# Tuning a minibinder against a DUF2760 protein

The target is a bacterial DUF2760 domain-containing protein.

Target sequence: MVQTLALLQKKGRLIDFLREDLSGYDDSQIGRAVRDIHKECRAALDSHISIEPVMKEAEGEQVTISAGFDPSAIRLTGTVIGAPPFKGIIRHSGWRITRTSMPPLPKSQDPGIVEPAEVEVQ

Starting minibinder: MENLREFLRGDMRNLRRAMRELRRGDVDFRDLYRKLRSMRRFLRTLFEMEMDNAGPEEAGEVRELRRMYRRSMRRHKRVIRVARRKLRESEAAS

Predicted starting complex, target first:
Amino acid sequence: MVQTLALLQKKGRLIDFLREDLSGYDDSQIGRAVRDIHKECRAALDSHISIEPVMKEAEGEQVTISAGFDPSAIRLTGTVIGAPPFKGIIRHSGWRITRTSMPPLPKSQDPGIVEPAEVEVQ
Amino acid sequence: MENLREFLRGDMRNLRRAMRELRRGDVDFRDLYRKLRSMRRFLRTLFEMEMDNAGPEEAGEVRELRRMYRRSMRRHKRVIRVARRKLRESEAAS
């Protein structure tokens, strides 16, 4: 968890962005900033994490959910009556991490530090 | 590079508007002071992200962008100083 946040903060300044008050900017300025943050965060994730949909079928397709489905991977909504099999429509395909290649945390590092403070000595 | 360049141009417009509002005095000085500091902080964040992620082939663009950034930061400093002074004067009068 810490390594993923550290990666996104280092490459895309995600934490800085999420914690900033943006009320002083117009929409076009926010759009410009978001394009760069999105680009860098996406590149950082693509280089270290493989993420794939949980469901192979496309959103909007009908599927049958058999008994024994993993309720942590597939969430049923709507009129859920009776027992499996359930016939439904995919509203979101979900996301699953299938591979990671994150650099390990140094042994001496405080595991709560996402990014070190920067102090310029004068 | 082009997105940050355009962002900096918008930032300059925002700073000119802020100075006009400060001169008129028809503005909440505390709110404007807070917004100006937030805007300076966010600009620094965007600039540092761009510098950290720039490649060596972008060296010429980096130099130009850094020059623009330093100019904007100097202007931020001036506008923020004026806003702080107006806020202090306003609080002393009450």

All structures here are computer models, and every effect on binding is predicted from them rather than measured.

## Round 1

What happens with E6→R in the binder's first helix? The variant underperforms in silico and is dropped. E6 rests against the target's R32, whereas the arginine variant cannot be placed reliably. Repulsion between two positive charges is a plausible cause.

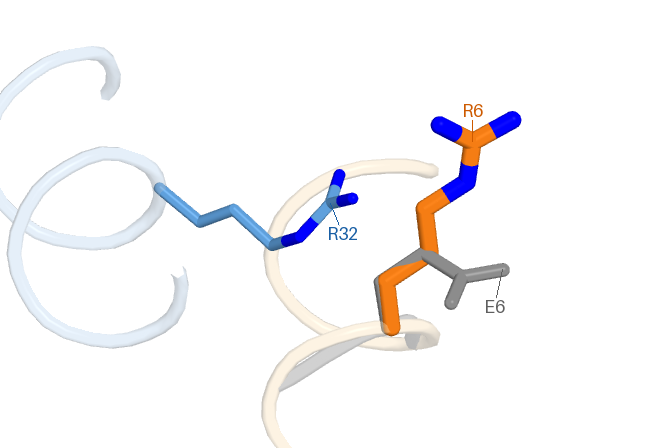
E6→R near the target's R32, with the old side chain in gray, the new one in orange and target residues in blue. Each close-up shows one of several predicted models, with close polar atoms joined by dashes; the text counts only contacts that most of the models share.

## Round 2

How does T45→N, in helix 2, fare? Predicted affinity is higher, and the variant becomes the parent sequence. Threonine touches the target's R13 and D16, asparagine only D16. Elsewhere, the binder's M39 reaches target G24 and its E50 meets D36, while its L46 loses I37. These mixed shifts offer no clear explanation.

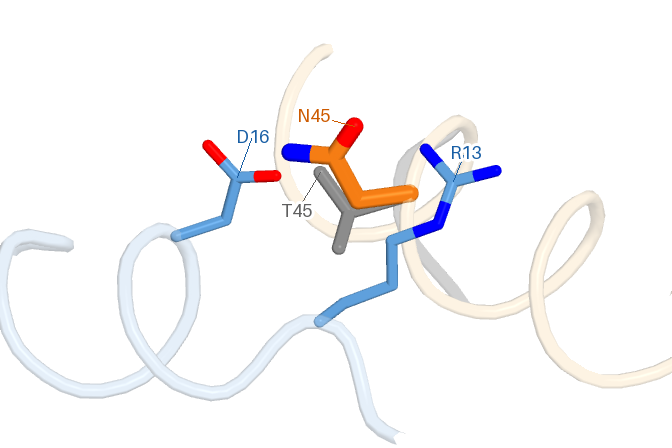
T45→N beside the target's R13 and D16.

## Round 3

What does L46→Y do at the next position? It is predicted to boost binding and is kept. Leucine touches only the target's A33. Tyrosine retains that contact, extends to D36 and hydrogen-bonds with it. A ring tipped with a hydroxyl seems to suit a spot where a small nonpolar residue adjoins an acid.

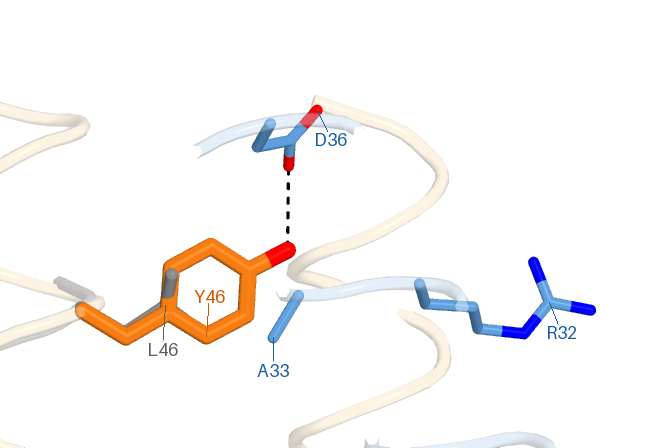
L46→Y with the target's R32, A33 and D36.

## Round 4

Do L43→A and E50→M, both in helix 2, help or hurt? The pair outperforms the parent sequence in silico, and both changes are carried forward. Position 43 only grazes the target's Y25 either way. E50 holds a negative charge near the target's D36 and E40, while methionine keeps the D36 contact without that charge. The binder's D11 also gains a hydrogen bond to target Q29. Relief of repulsion is a reasonable inference, though neither change is tested alone.

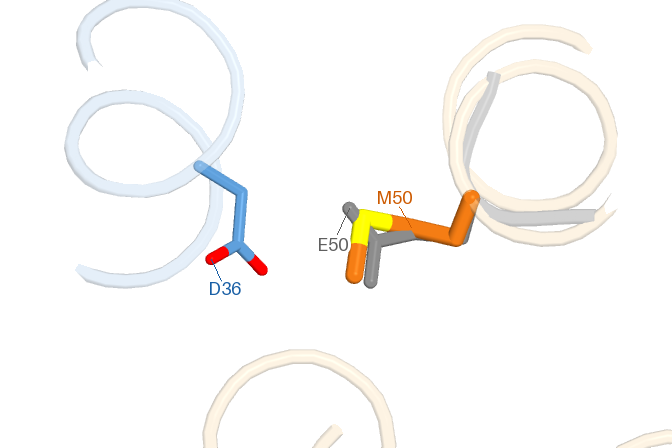
E50→M next to the target's D36.

## Round 5

What follows from Y46→F? The variant is expected to be a weaker binder, so tyrosine stays. Phenylalanine still lies against the target's A33 and D36 but cannot hydrogen-bond to D36. Since the side chains differ only by a hydroxyl, that bond probably contributes.

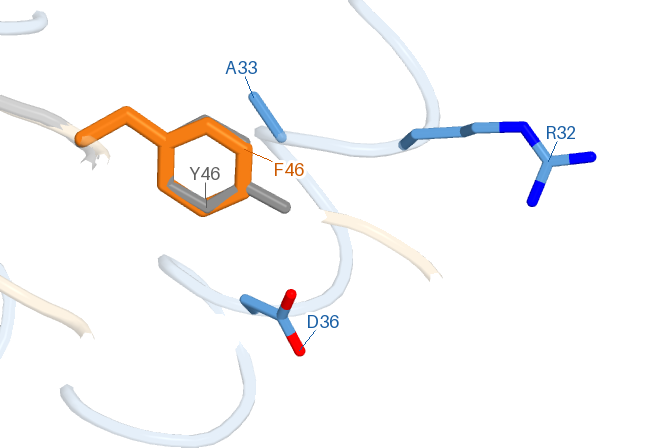
Y46→F with the target's R32, A33 and D36.

## Round 6

What about D11→S in helix 1, with S38→H, Y46→I and N53→Y in helix 2? Predicted affinity is far lower, and the set is discarded. In the parent sequence, all four positions form hydrogen bonds with the target: D11 to Q29, S38 to E20 and the D21 backbone, Y46 to D36, and N53 to E40 and the K11 backbone. The variant yields no dependable complex, so blame cannot be assigned.

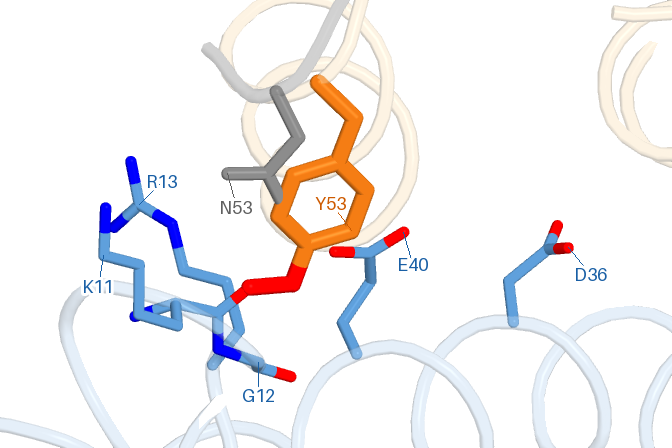
N53→Y among the target's K11, G12, R13, D36 and E40.

## Round 7

How do L4→P in helix 1, S38→A in helix 2, and E61→D and S72→V in helix 3 perform together? The combination is computed to be favorable and becomes the parent sequence. Position 4 still just brushes the target's D36, and the helix 3 positions make no lasting target contact. A38 gives up serine's hydrogen bonds to the target's E20 and D21. Alanine generally favors helices, but the contacts do not explain the gain.

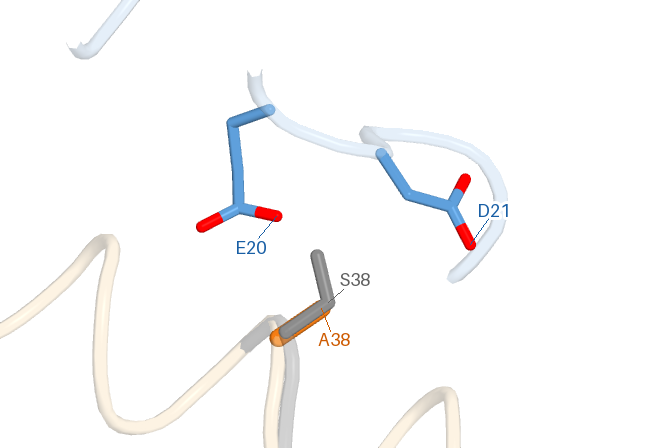
S38→A near the target's E20 and D21.

## Round 8

What comes of A38→G, N45→M, M49→F and N53→K, all along helix 2? Together they are predicted to diminish binding, and none is kept. G38 remains peripheral, M45 adds contact with the target's R13, and F49 keeps methionine's neighbors. K53 swaps a hydrogen bond to target E40 for a salt bridge, and the binder's own R13 pairs with target D26.

However, the binder loses M39's backbone bond to Y25, F42's contact with L22 and E48's salt bridge to the target's R13. Those losses along the helix may outweigh the additions.

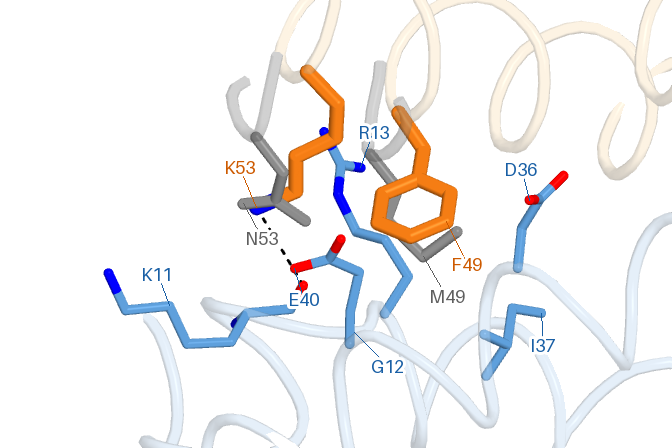
M49→F and N53→K by the target's K11, G12, R13, D36, I37 and E40.

## Round 9

Where do D11→L and Y46→D lead? The variant underperforms badly in silico and is set aside, with no trustworthy binding arrangement. Leucine's side chain cannot reproduce D11's hydrogen bond to the target's Q29, and aspartate replaces Y46's ring with a negative charge near target D36. Either could be responsible.

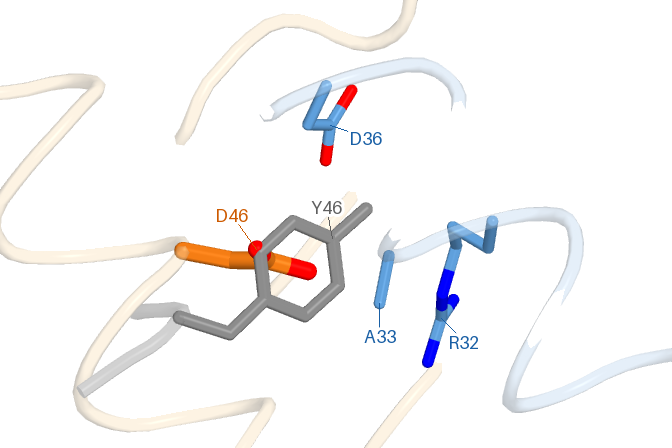
Y46→D with the target's R32, A33 and D36.

## Round 10

What does M49→F do alone? It is computed to be strongly unfavorable, so methionine remains. Both side chains touch the target's G12, R13, D36, I37 and E40. Yet the binder's N45 loses contact with D16 and its N53 loses the hydrogen bond to E40, although its N3 gains one to D36. A rigid ring may fit this site less well than flexible methionine, unsettling its neighbors. The same change does less predicted harm in round 8, so its context appears to matter.

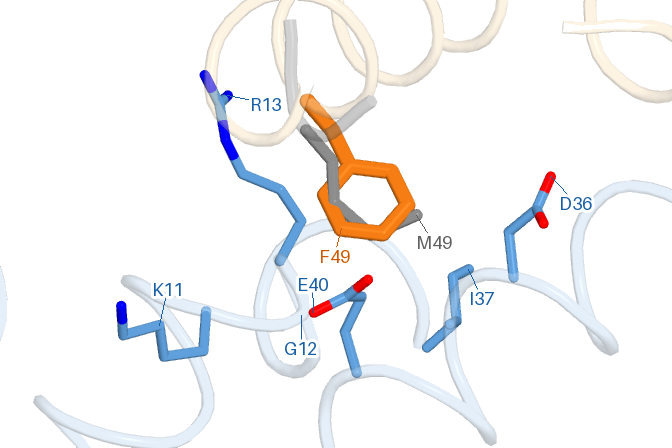
M49→F amid the target's K11, G12, R13, D36, I37 and E40.

## Round 11

And M39→F, earlier in helix 2? Predicted affinity is about the same, and the parent sequence stands. Methionine lies against the target's Y25 and bonds to it through the backbone. Phenylalanine touches both G24 and Y25 but lacks that bond, and the binder's R41 loses its packing against target E20. Gains and losses may roughly cancel.

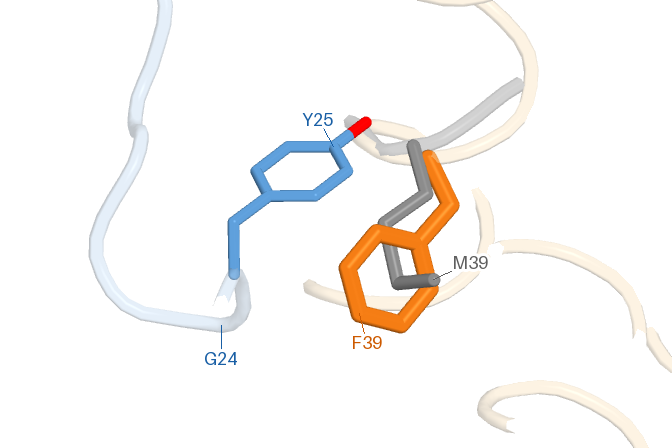
M39→F beside the target's G24 and Y25.

## Round 12

How does the binder respond to N3→Y, F7→Q and G10→L in helix 1, plus R34→T in helix 2? It is expected to be a much weaker binder, and the changes are dropped. Y3 loses asparagine's hydrogen bond to the target's R32. F7 sits against target Y25, Q29 and A33, while glutamine only skims that area. T34 gives up the salt bridge to target D21. New contacts, from L10 to the target's Q29 and N45 to its R13, apparently cannot offset these losses.

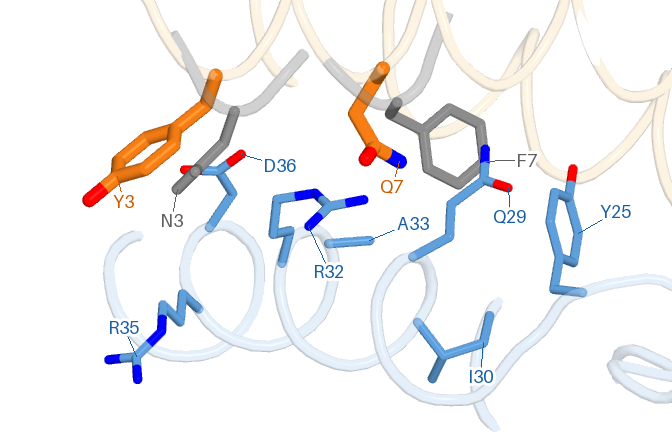
F7→Q and N3→Y near the target's Y25, Q29, R32, A33 and D36.

## Round 13

What is the effect of G10→N in helix 1 with R34→L, M39→L and M50→H in helix 2? The set is predicted to diminish binding sharply and is not adopted. In the parent sequence, G10 lightly meets the target's Q29, R34 pairs with its D21, M39 contacts its Y25 and M50 its D36. Leucine cannot form R34's salt bridge, but without a credible model of the complex the cause stays open.

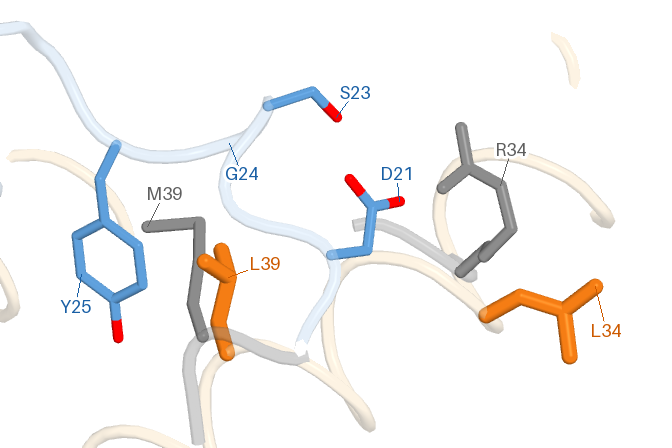
M39→L and R34→L by the target's D21, S23, G24 and Y25.

## Round 14

What happens when F7→Y in helix 1 accompanies F42→I in helix 2? Predicted affinity falls steeply, so both phenylalanines stay. Y7 preserves the old contacts and adds a hydrogen bond to the target's Y25. F42 spans the target's F17, E20, L22, Y25, I30 and A33, whereas isoleucine reaches only E20 and Y25. Underfilling this largely hydrophobic patch is the likelier cause, though the change is not isolated.

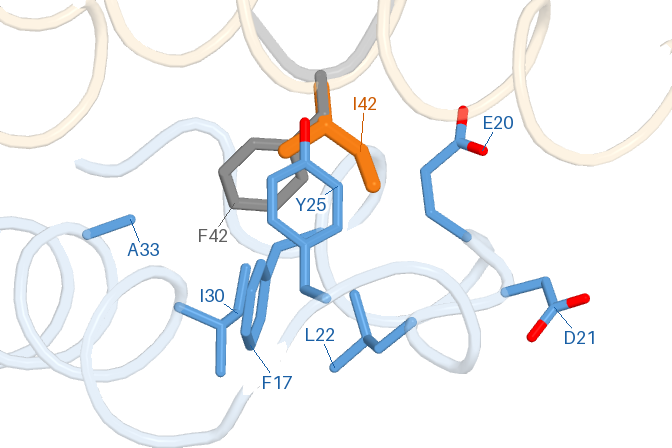
F42→I facing the target's F17, E20, L22, Y25, I30 and A33.

## Round 15

How does F42→I fare alongside E6→M, F7→W and D11→S? This variant falls far short of the parent sequence in silico and is discarded. M6 still touches the target's R32, and S11 still bonds to its Q29. W7 keeps target Y25 and Q29 but loses A33, while I42 misses F17, I30 and A33. The binder's N3 also loses its bond to R32, and its M49 loses contact with E40. Position 42 is again a suspect, among several.

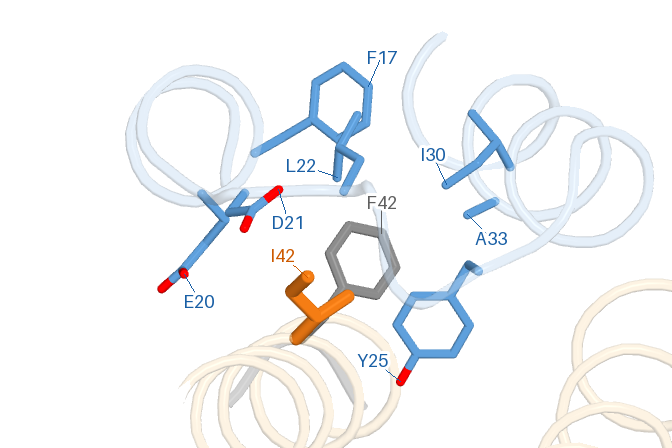
F42→I with the target's F17, E20, L22, Y25, I30 and A33.

## Round 16

What do D11→T and M49→S bring? The pair is computed to be highly unfavorable and is not retained. Threonine preserves the hydrogen bond to the target's Q29. Serine, however, touches only target R13, abandoning G12, D36, I37 and E40, and the binder's F42 loses I30. New hydrogen bonds from the binder's N3 to D36 and N45 to D16 do not rescue it. Serine is probably too short for this site.

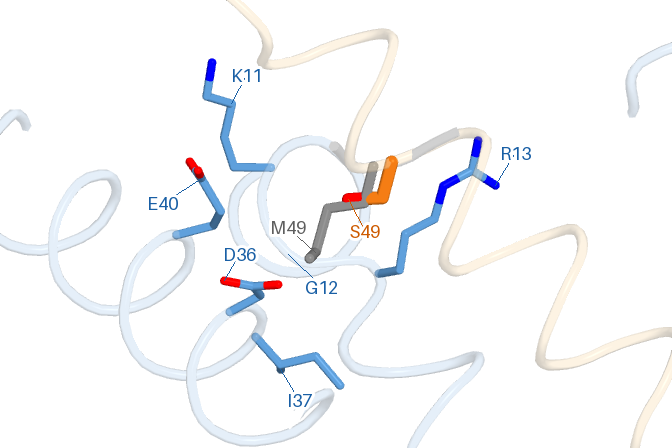
M49→S among the target's K11, G12, R13, D36, I37 and E40.

## Round 17

What results from K35→Y with Y46→F, both in helix 2? The variant is expected to be a far weaker binder, and the parent sequence is unchanged. K35 only skirts the target's S23 and G24, while Y46 hydrogen-bonds to its D36. No reliable complex emerges. Y46→F alone costs less in round 5, hinting that K35→Y adds harm, although the parent sequence differs between those rounds.

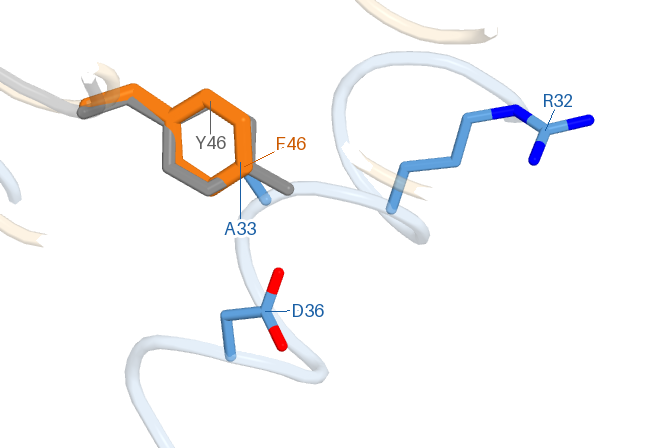
Y46→F near the target's R32, A33 and D36.

## What the predictions favor

The best design comes from round 7 and carries L4→P, S38→A, L43→A, T45→N, L46→Y, E50→M, E61→D and S72→V. Its interface is modelled with confidence, and its predicted affinity is far higher than that of the starting design.

Final sequence: MENPREFLRGDMRNLRRAMRELRRGDVDFRDLYRKLRAMRRFARNYFEMMMDNAGPEEAGDVRELRRMYRRVMRRHKRVIRVARRKLRESEAAS

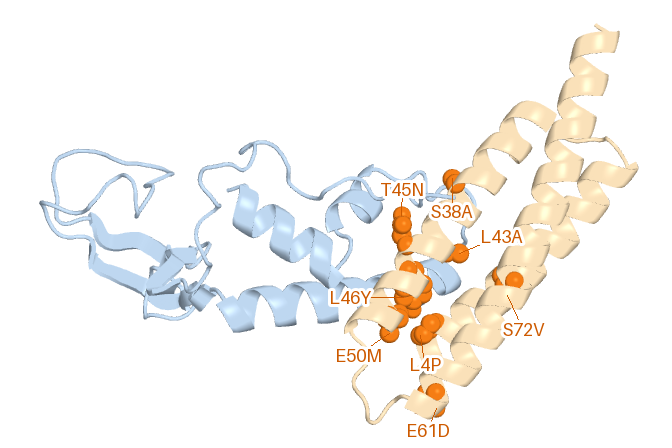
The final complex, with the target in pale blue, the binder in pale orange and side chains that differ from the start as orange spheres.

The predictions favor a core of large side chains on the binder's first two helices. F7 covers the target's Y25, Q29 and A33, and F42 fills the patch around F17, L22 and I30, though both are only replaced alongside other changes. Flexible M49 lies by target G12 and I37, and Y46 offers D36 a hydroxyl. The models also prefer asparagine to threonine at binder position 45, and possibly an uncharged residue at 50. Position 39 accepts methionine or phenylalanine.

Around this core, the modelled binder complements the target's polar groups: R34 and R41 pair with D21 and E20, E48 and D52 with R13, D11 and N14 with Q29, N3 with R32, and N53 with E40.

The predictions argue against arginine at binder position 6, phenylalanine at 49 and removing the hydroxyl at 46. More tentatively, they disfavor smaller side chains at 7, 42 or 49, and negative charge facing the target's D36 and E40.